A leucine in the C-terminal helix of the target, the glutaredoxin-like protein C5orf63 homolog from Nematocera, sits between glutamates and a tyrosine at the site facing this nanobody binder. Every structure and binding outcome described here is computed, not measured.

Target sequence: MRRVFPWSCRRHSHRGKPTVTLFSTEACTLCHDVVQELQPFQERIELEVVDIGRKENVRFLRLYRYDIPVIFLNGEFISEHRLNLQLFRRKLEEFELYE

Starting binder: EVQLVESGGGLVQAGGSLRLSCAASGRTSGIEAMGWFRQAPGKERTFVARISWSDGSTYYADSVKGRFTISRDNAKNTVYLQMNSLKPEDTAIYYCAAFVREGPNDFYIYWGQGTQVTVSS

A model of the two together, with the target as the first chain:
């Protein structure tokens, strides 16, 4: 896997909704498109938008600035530049059946 | 290869009940969980319920908690979805799914053909 989720904490095996992490900036048109594509899933996920342009998130600029939007599901890399919707659905369904 | 066959769908009045069944056949020894998803016209297929093969634990989507119950037959690779207090919003094609381990790192989801549930007001 080319992308590694940057959180130091492990994702938990709790029976909640999975967390989708979107690395973005305010000016990112492609990132806005991903947010819209994720709207049909809002009842099945918890969306966490990380604005890498913010001062507190500067550590992510080095990792992702040229690749945003970067999307993870529960710490697993899904895609960059655009949402890979087919892979996203599959991974979401896997979580819902097994986790 | 695992084959899944759903049955039990139909037309029912709001407030009514239906029981769906799903029988798994083929290479079923690797089944780790089975469950139900549903898809209303023009919508994404969404999770309904699942049951773990290892410990029998269940999990439900918030929209069906308290109304739907998933269970399995003790001696068969068959799961059931008891649907009570049905609402028009429950109208959908219901799909059975099985999460199957076919090797150390080889996992697959198998899907049934779907069974229509229609809840009239």
């Amino acid at each position: 896997m080319r992308r590694v989720f940057p959180w130091s904490c492990r994702r938990h095996s709790h029976r909640g909704k999975p967390t989708v992490t979107l690395f973005s900036t305010e000016a990112c048109t492609l990132c806005h498109d991903v947010v819209q594509e994720l709207q049909p899933f809002q009842e099945r996920i918890e969306l966490e938008v990380v604005d890498i342009g913010r001062k507190e998130n500067v550590r992510f600029l080095r990792l992702y600035r040229y690749d945003i939007p970067v999307i993870f599901l529960n710490g697993e890399f899904i895609s960059e530049h655009r949402l890979n919707l087919q892979l996203f659905r599959r991974k979401l369904e896997e979580f819902e059946l097994y986790e | 290869e695992v084959q899944l066959v759903e049955s039990g769908g139909g037309l029912v009045q709001a407030g009514g009940s239906l029981r769906l069944s799903c029988a798994a056949s083929g290479r079923t020894s690797g089944i780790e969980a089975m469950g139900w998803f549903r898809q209303a016209p023009g919508k994404e297929r969404t999770f309904v319920a699942r049951i773990s093969w290892s410990d029998g634990s269940t999990y439900y989507a918030d929209s069906v908690k308290g109304r739907f119950t998933i269970s399995r037959d003790n001696a068969k690779n068959t799961v059931y979805l008891q649907m009570n207090s049905l609402k028009p919003e429950d109208t959908a094609i219901y799909y059975c799914a099985a999460f199957v381990r076919e090797g150390p790192n080889d996992f697959y989801i198998y899907w049934g053909q779907g069974t229509q549930v229609t809840v009239s007001s």

Numbering is sequential along each chain and follows no antibody scheme. Initially, target Leu97 is surrounded by binder Phe37, Arg50, Ala97, Phe99 and Ile109, while target Tyr98 meets binder Glu32 and Phe99. In the binder's framework, Glu44 and Arg45 form salt bridges with target Arg89 and Glu93, respectively.

Step 1 puts lysine in place of Arg50 and phenylalanine in place of Tyr59, both in the binder's CDR2, and reduces predicted affinity. Although near the like-charged target Arg15, Arg50 rests on target Leu97 and hydrogen-bonds to the Glu99 backbone. Lysine may not reproduce these contacts, but the variant cannot be placed reliably. The starting binder remains the current lead.

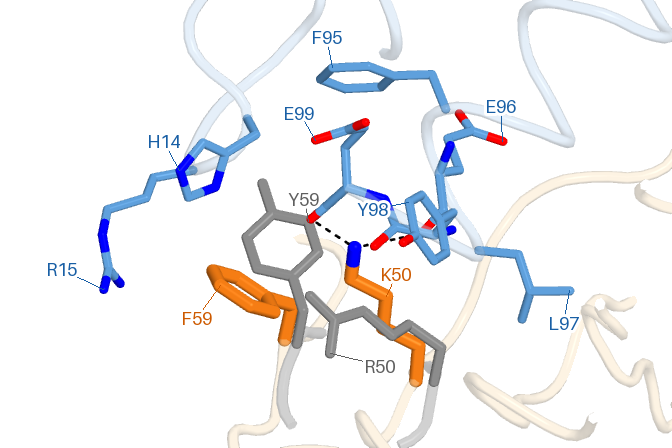
Lys50 and Phe59 near target Arg15, Leu97 and Glu99, with old side chains gray, new ones orange and target residues blue. These views use one predicted model apiece and draw its polar contacts as dashes; some don't hold up in repeat predictions, and the text doesn't count them.

In step 2, glutamate in place of Tyr59 with proline in place of Ile109 is predicted to be strongly unfavorable. Tyr59 grazes target Arg15 and Gly16, while Ile109 in CDR3 lies against target Glu93, Glu94 and Leu97. No dependable pose emerges, and either mutation could be responsible.

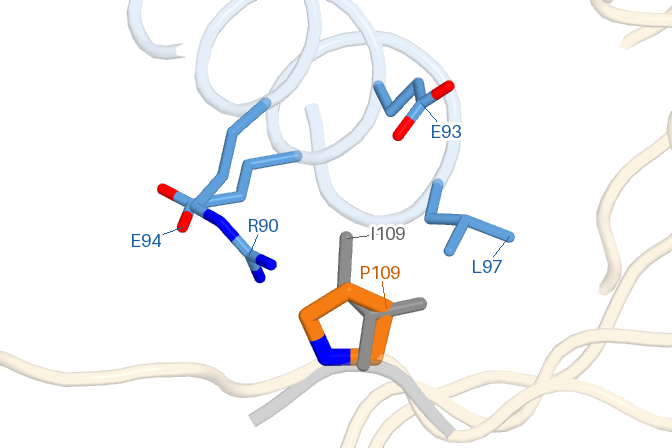
Pro109, overlaid on the earlier pose, near target Glu93, Glu94 and Leu97.

Step 3, glutamate in place of Tyr59 with histidine in place of Ile109, is a large computed regression from the current lead. The binding geometry is again uncertain. Polar histidine may suit target Leu97 poorly, although the shared glutamate could explain both results.

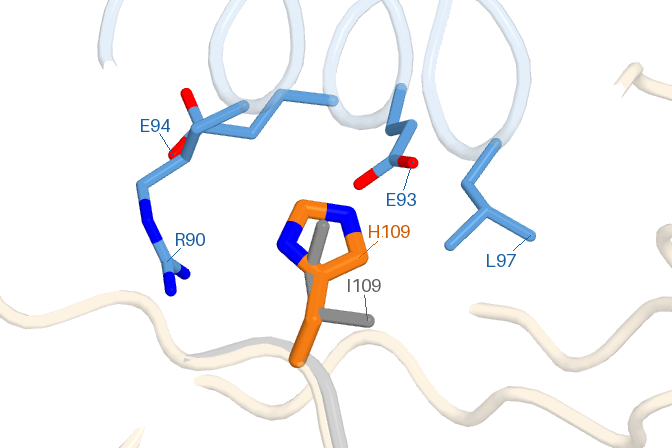
His109, overlaid on the earlier pose, near target Glu93, Glu94 and Leu97.

With leucine in place of Gly35 and proline in place of Phe99, the step 4 variant is predicted to bind far worse and has no settled pose. Gly35 in CDR1 skims target Leu97, and Phe99 in CDR3 covers target Leu97 and Tyr98. Leucine might crowd the helix, while proline could distort the binder's backbone.

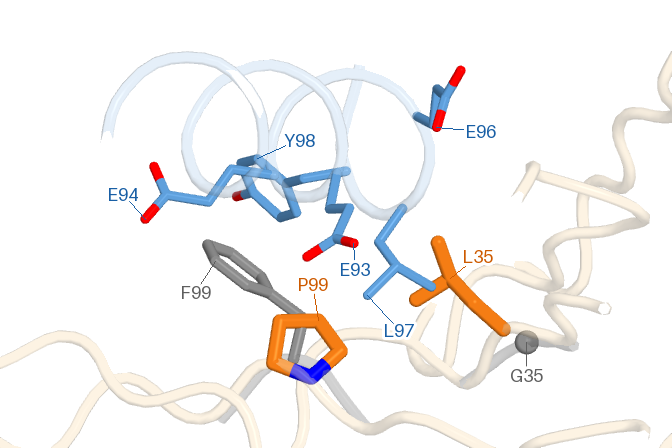
Leu35 and Pro99, overlaid on the earlier pose, near target Leu97 and Tyr98.

In the step 5 model, serine in place of Ala33 with asparagine in place of Phe99 makes binding much less favorable. Ala33 in CDR1 only brushes target Leu97, so losing the hydrophobic Phe99 ring seems the likelier cause, though the new contacts are undefined.

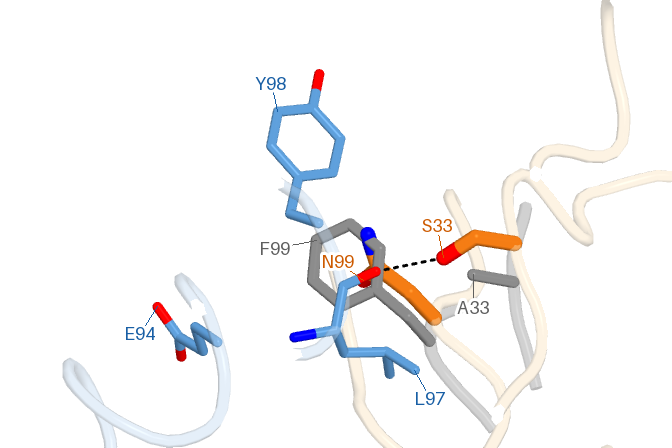
Ser33 and Asn99 near target Glu94, Leu97 and Tyr98.

Calculations for step 6 indicate that phenylalanine in place of Tyr59 with proline in place of Ile109 disfavors complex formation. The pose is unreliable, but the loss is smaller than in step 2, suggesting that binder position 59 tolerates an aromatic ring better than a carboxylate.

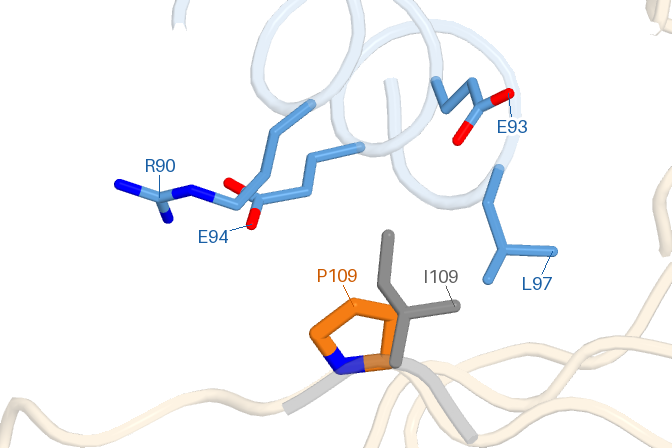
Pro109 near target Arg90, Glu93, Glu94 and Leu97.

In step 7, glutamate in place of Tyr59, on its own, greatly reduces predicted affinity and leaves no credible pose. This mutation could therefore account for steps 2 and 3. Tyrosine's faint contact with target Arg15 and Gly16 does not explain so large an effect.

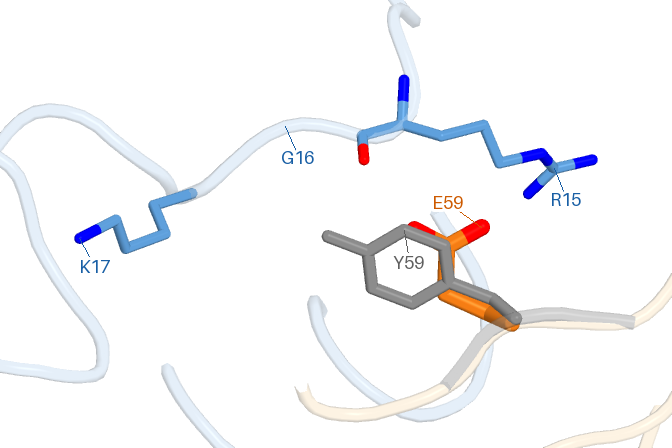
Glu59, overlaid on the earlier pose, near target Arg15, Gly16 and Lys17.

Step 8, tyrosine in place of Arg50 with glycine in place of Ser57, is modelled as highly unfavorable, with an uncertain orientation. Ser57 in CDR2 has no persistent target contact. This points toward the loss of arginine's hydrogen bond to target Glu99, although glycine could also loosen the loop.

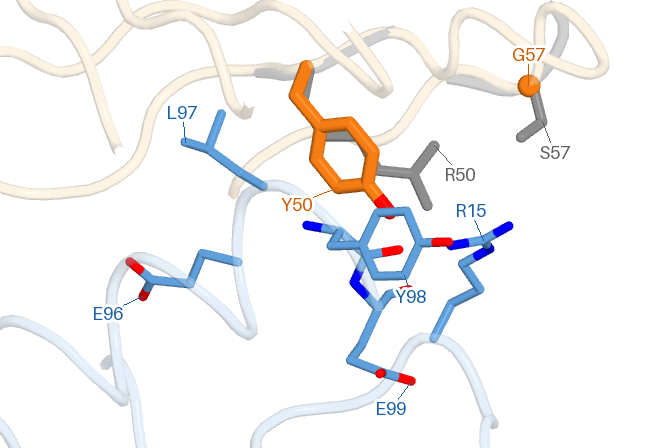
Tyr50 and Gly57, overlaid on the earlier pose, near target Arg15, Leu97 and Glu99.

Step 9, methionine in place of Glu32 with asparagine in place of Arg50, is a large predicted regression. Both original residues form hydrogen bonds, to target Tyr98 and Glu99 respectively. The new contacts cannot be assigned, but methionine is a poor hydrogen-bond partner and asparagine may be too short.

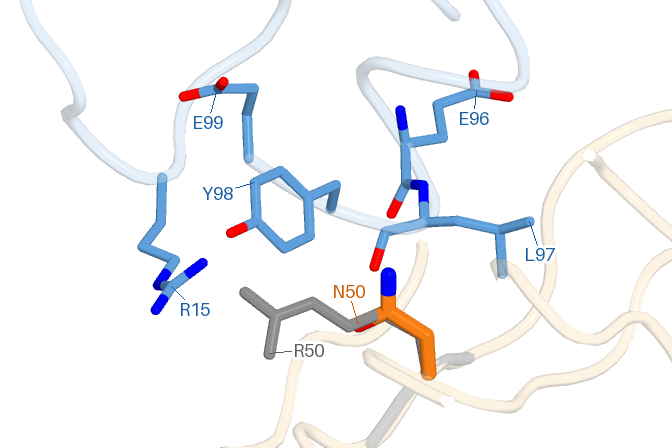
Asn50, overlaid on the earlier pose, near target Arg15, Leu97 and Glu99.

According to the step 10 prediction, the variant with leucine in place of Phe99 binds better than the current lead, which it replaces. Leucine keeps the contacts with target Leu97 and Tyr98, while binder Glu32 stops packing against Tyr98. A smaller, branched hydrophobe may fit more comfortably, though the contacts alone do not explain the gain.

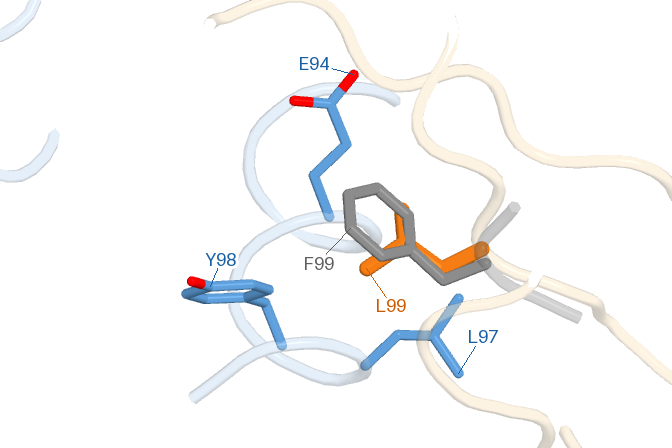
Binder Leu99 near target Glu94, Leu97 and Tyr98.

In the step 11 model, leucine in place of Gly35 with leucine in place of Arg101 makes binding far less favorable and the pose indeterminate. Arg101 in CDR3 only grazes target Tyr98. As in step 4, added bulk beside target Leu97 is a plausible cause.

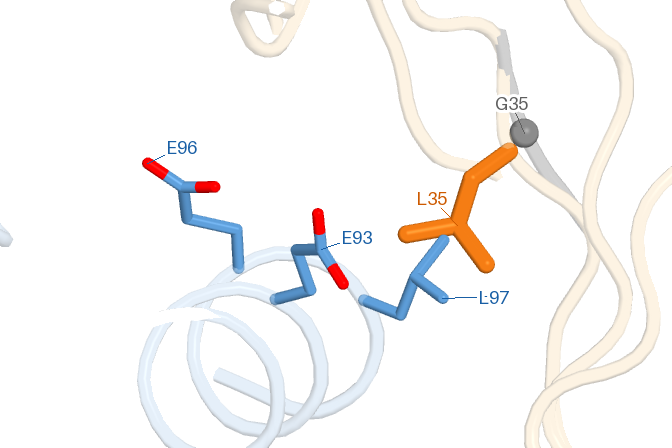
Leu35, overlaid on the earlier pose, near target Glu93, Glu96 and Leu97.

Calculations for step 12 indicate that isoleucine in place of Met34 with lysine in place of Ser52 favors complex formation, and both are retained. Ile34 in CDR1, like methionine, scarcely reaches target Leu97. In CDR2, where serine has no stable partner, the longer lysine hydrogen-bonds to the backbone of target Tyr98. That bond may help, but neither mutation is tested alone.

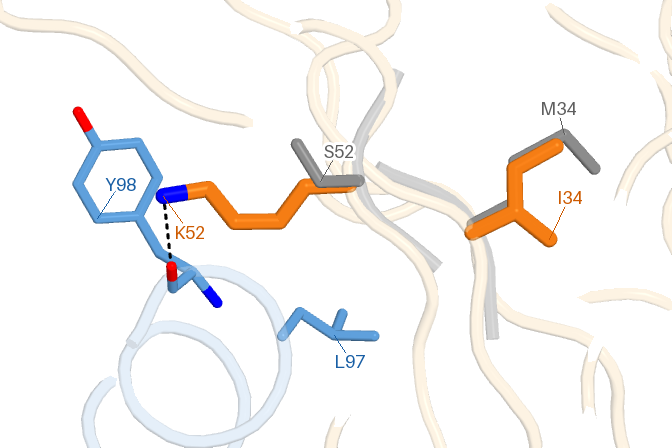
Ile34 and Lys52 near target Leu97 and Tyr98.

In step 13, histidine in place of Glu32 with serine in place of Ala33 enhances predicted affinity, and this variant becomes the current lead. Histidine rests against target Tyr98, which glutamate by now only brushes, and serine turns a marginal contact with target Leu97 into a hydrogen bond to its backbone. Together they appear to outweigh the loss of two contacts in the preceding lead: binder Phe37 against target Glu96, and a hydrogen bond from binder Arg50 to the Leu97 backbone. Serine's acceptance here also points to asparagine as the problem in step 5.

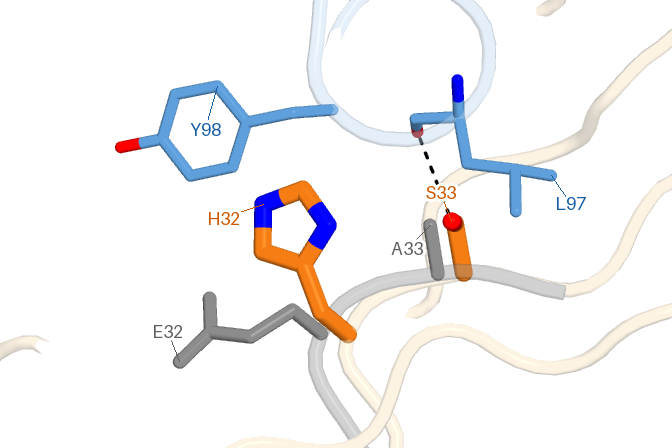
His32 and Ser33 near target Leu97 and Tyr98.

Step 14, glutamate in place of both Tyr59 and Phe107, is predicted to be strongly unfavorable. In the current lead, Tyr59 lies against target Gly16, and Phe107 in CDR3 against target Tyr98. The glutamates merely graze target Glu99 and Tyr98, respectively. Lost aromatic packing and added negative charge near an acidic helix probably both contribute.

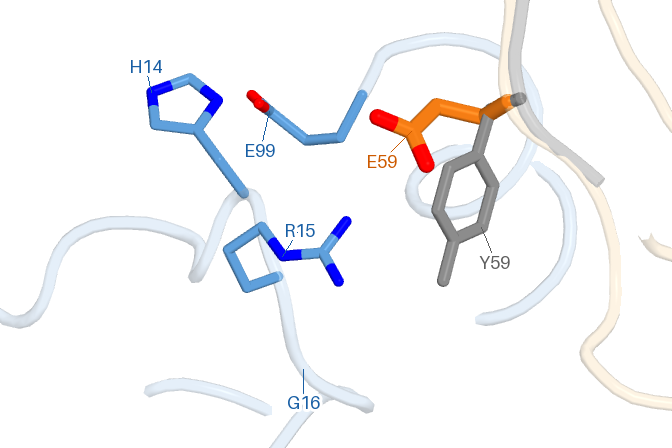
Glu59 near target His14, Arg15, Gly16 and Glu99.

Step 15, serine in place of Gly35 with methionine in place of Phe107, is a large computed regression with no trustworthy pose. Even serine may be too large beside target Leu97, or flexible methionine may cover target Tyr98 less well than a ring.

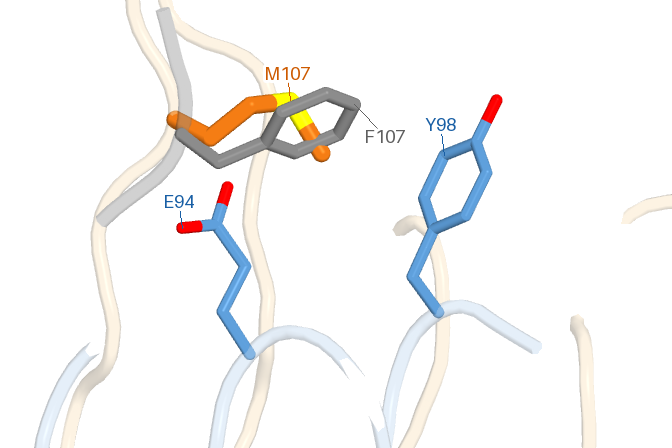
Met107, overlaid on the earlier pose, near target Glu94 and Tyr98.

With glutamate in place of Arg50 and valine in place of Lys52, the step 16 variant is predicted to bind far worse. In the current lead, Arg50 still engages target Leu97 and Glu99, whereas Lys52 now only skims target Tyr98 and Glu99. The new geometry is unresolved, but removing two positive charges and adding a negative one probably suits the target's acidic C-terminus poorly.

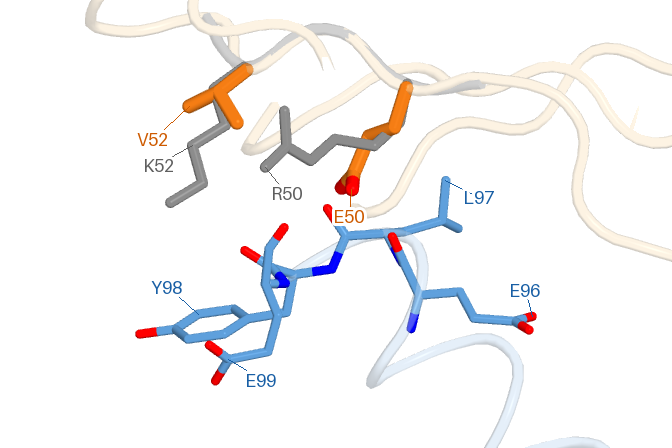
Glu50 and Val52, overlaid on the earlier pose, near target Glu96, Leu97, Tyr98 and Glu99.

In the step 17 model, isoleucine in place of Gly35 makes binding much less favorable and yields no clear pose. This single mutation isolates the position and, consistent with the leucine and serine variants, suggests there is little room for a side chain where glycine approaches target Leu97.

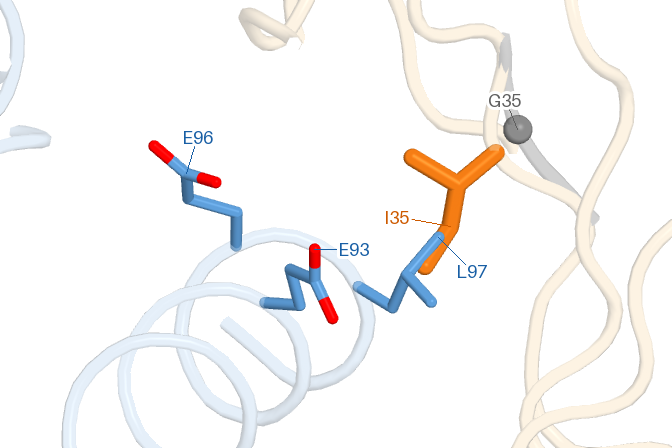
Ile35, overlaid on the earlier pose, near target Glu93, Glu96 and Leu97.

The best design is that of step 13, carrying His32, Ser33, Ile34, Lys52 and Leu99. It is predicted to bind far better than the starting binder, with moderate confidence in its interface.

Final binder: EVQLVESGGGLVQAGGSLRLSCAASGRTSGIHSIGWFRQAPGKERTFVARIKWSDGSTYYADSVKGRFTISRDNAKNTVYLQMNSLKPEDTAIYYCAALVREGPNDFYIYWGQGTQVTVSS

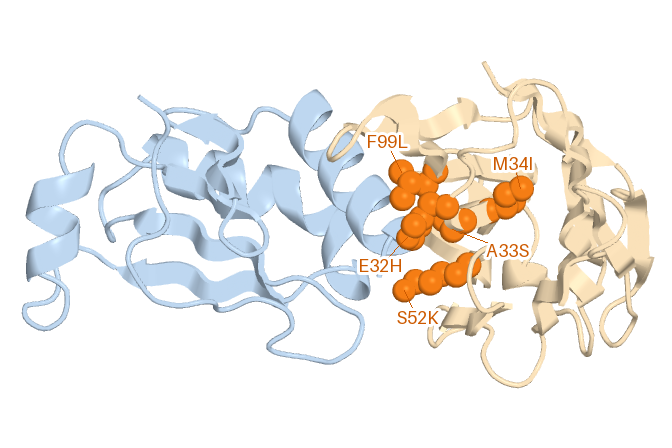
The final complex, with the target pale blue, the binder pale orange and side chains that differ from the start as orange spheres.

The predictions favor a binder that encloses target Leu97 and Tyr98 with aliphatic side chains at positions 99 and 109 and aromatic ones at 37 and 107. Around this core they favor polar groups that reach the target's terminal backbone: Arg50, Ser33 together with His32, and Lys52 together with Ile34. Binder Tyr59 covers target Gly16. The framework, never varied, supplies salt bridges through Glu44 and Arg45, and sets Phe47 and Trp111 against target Glu96 and Glu93. The clearest things to avoid are bulk at binder position 35 and glutamate at 59. Paired mutations also argue, less directly, against replacing Arg50, Phe107 or Ile109, and against proline or asparagine at binder position 99.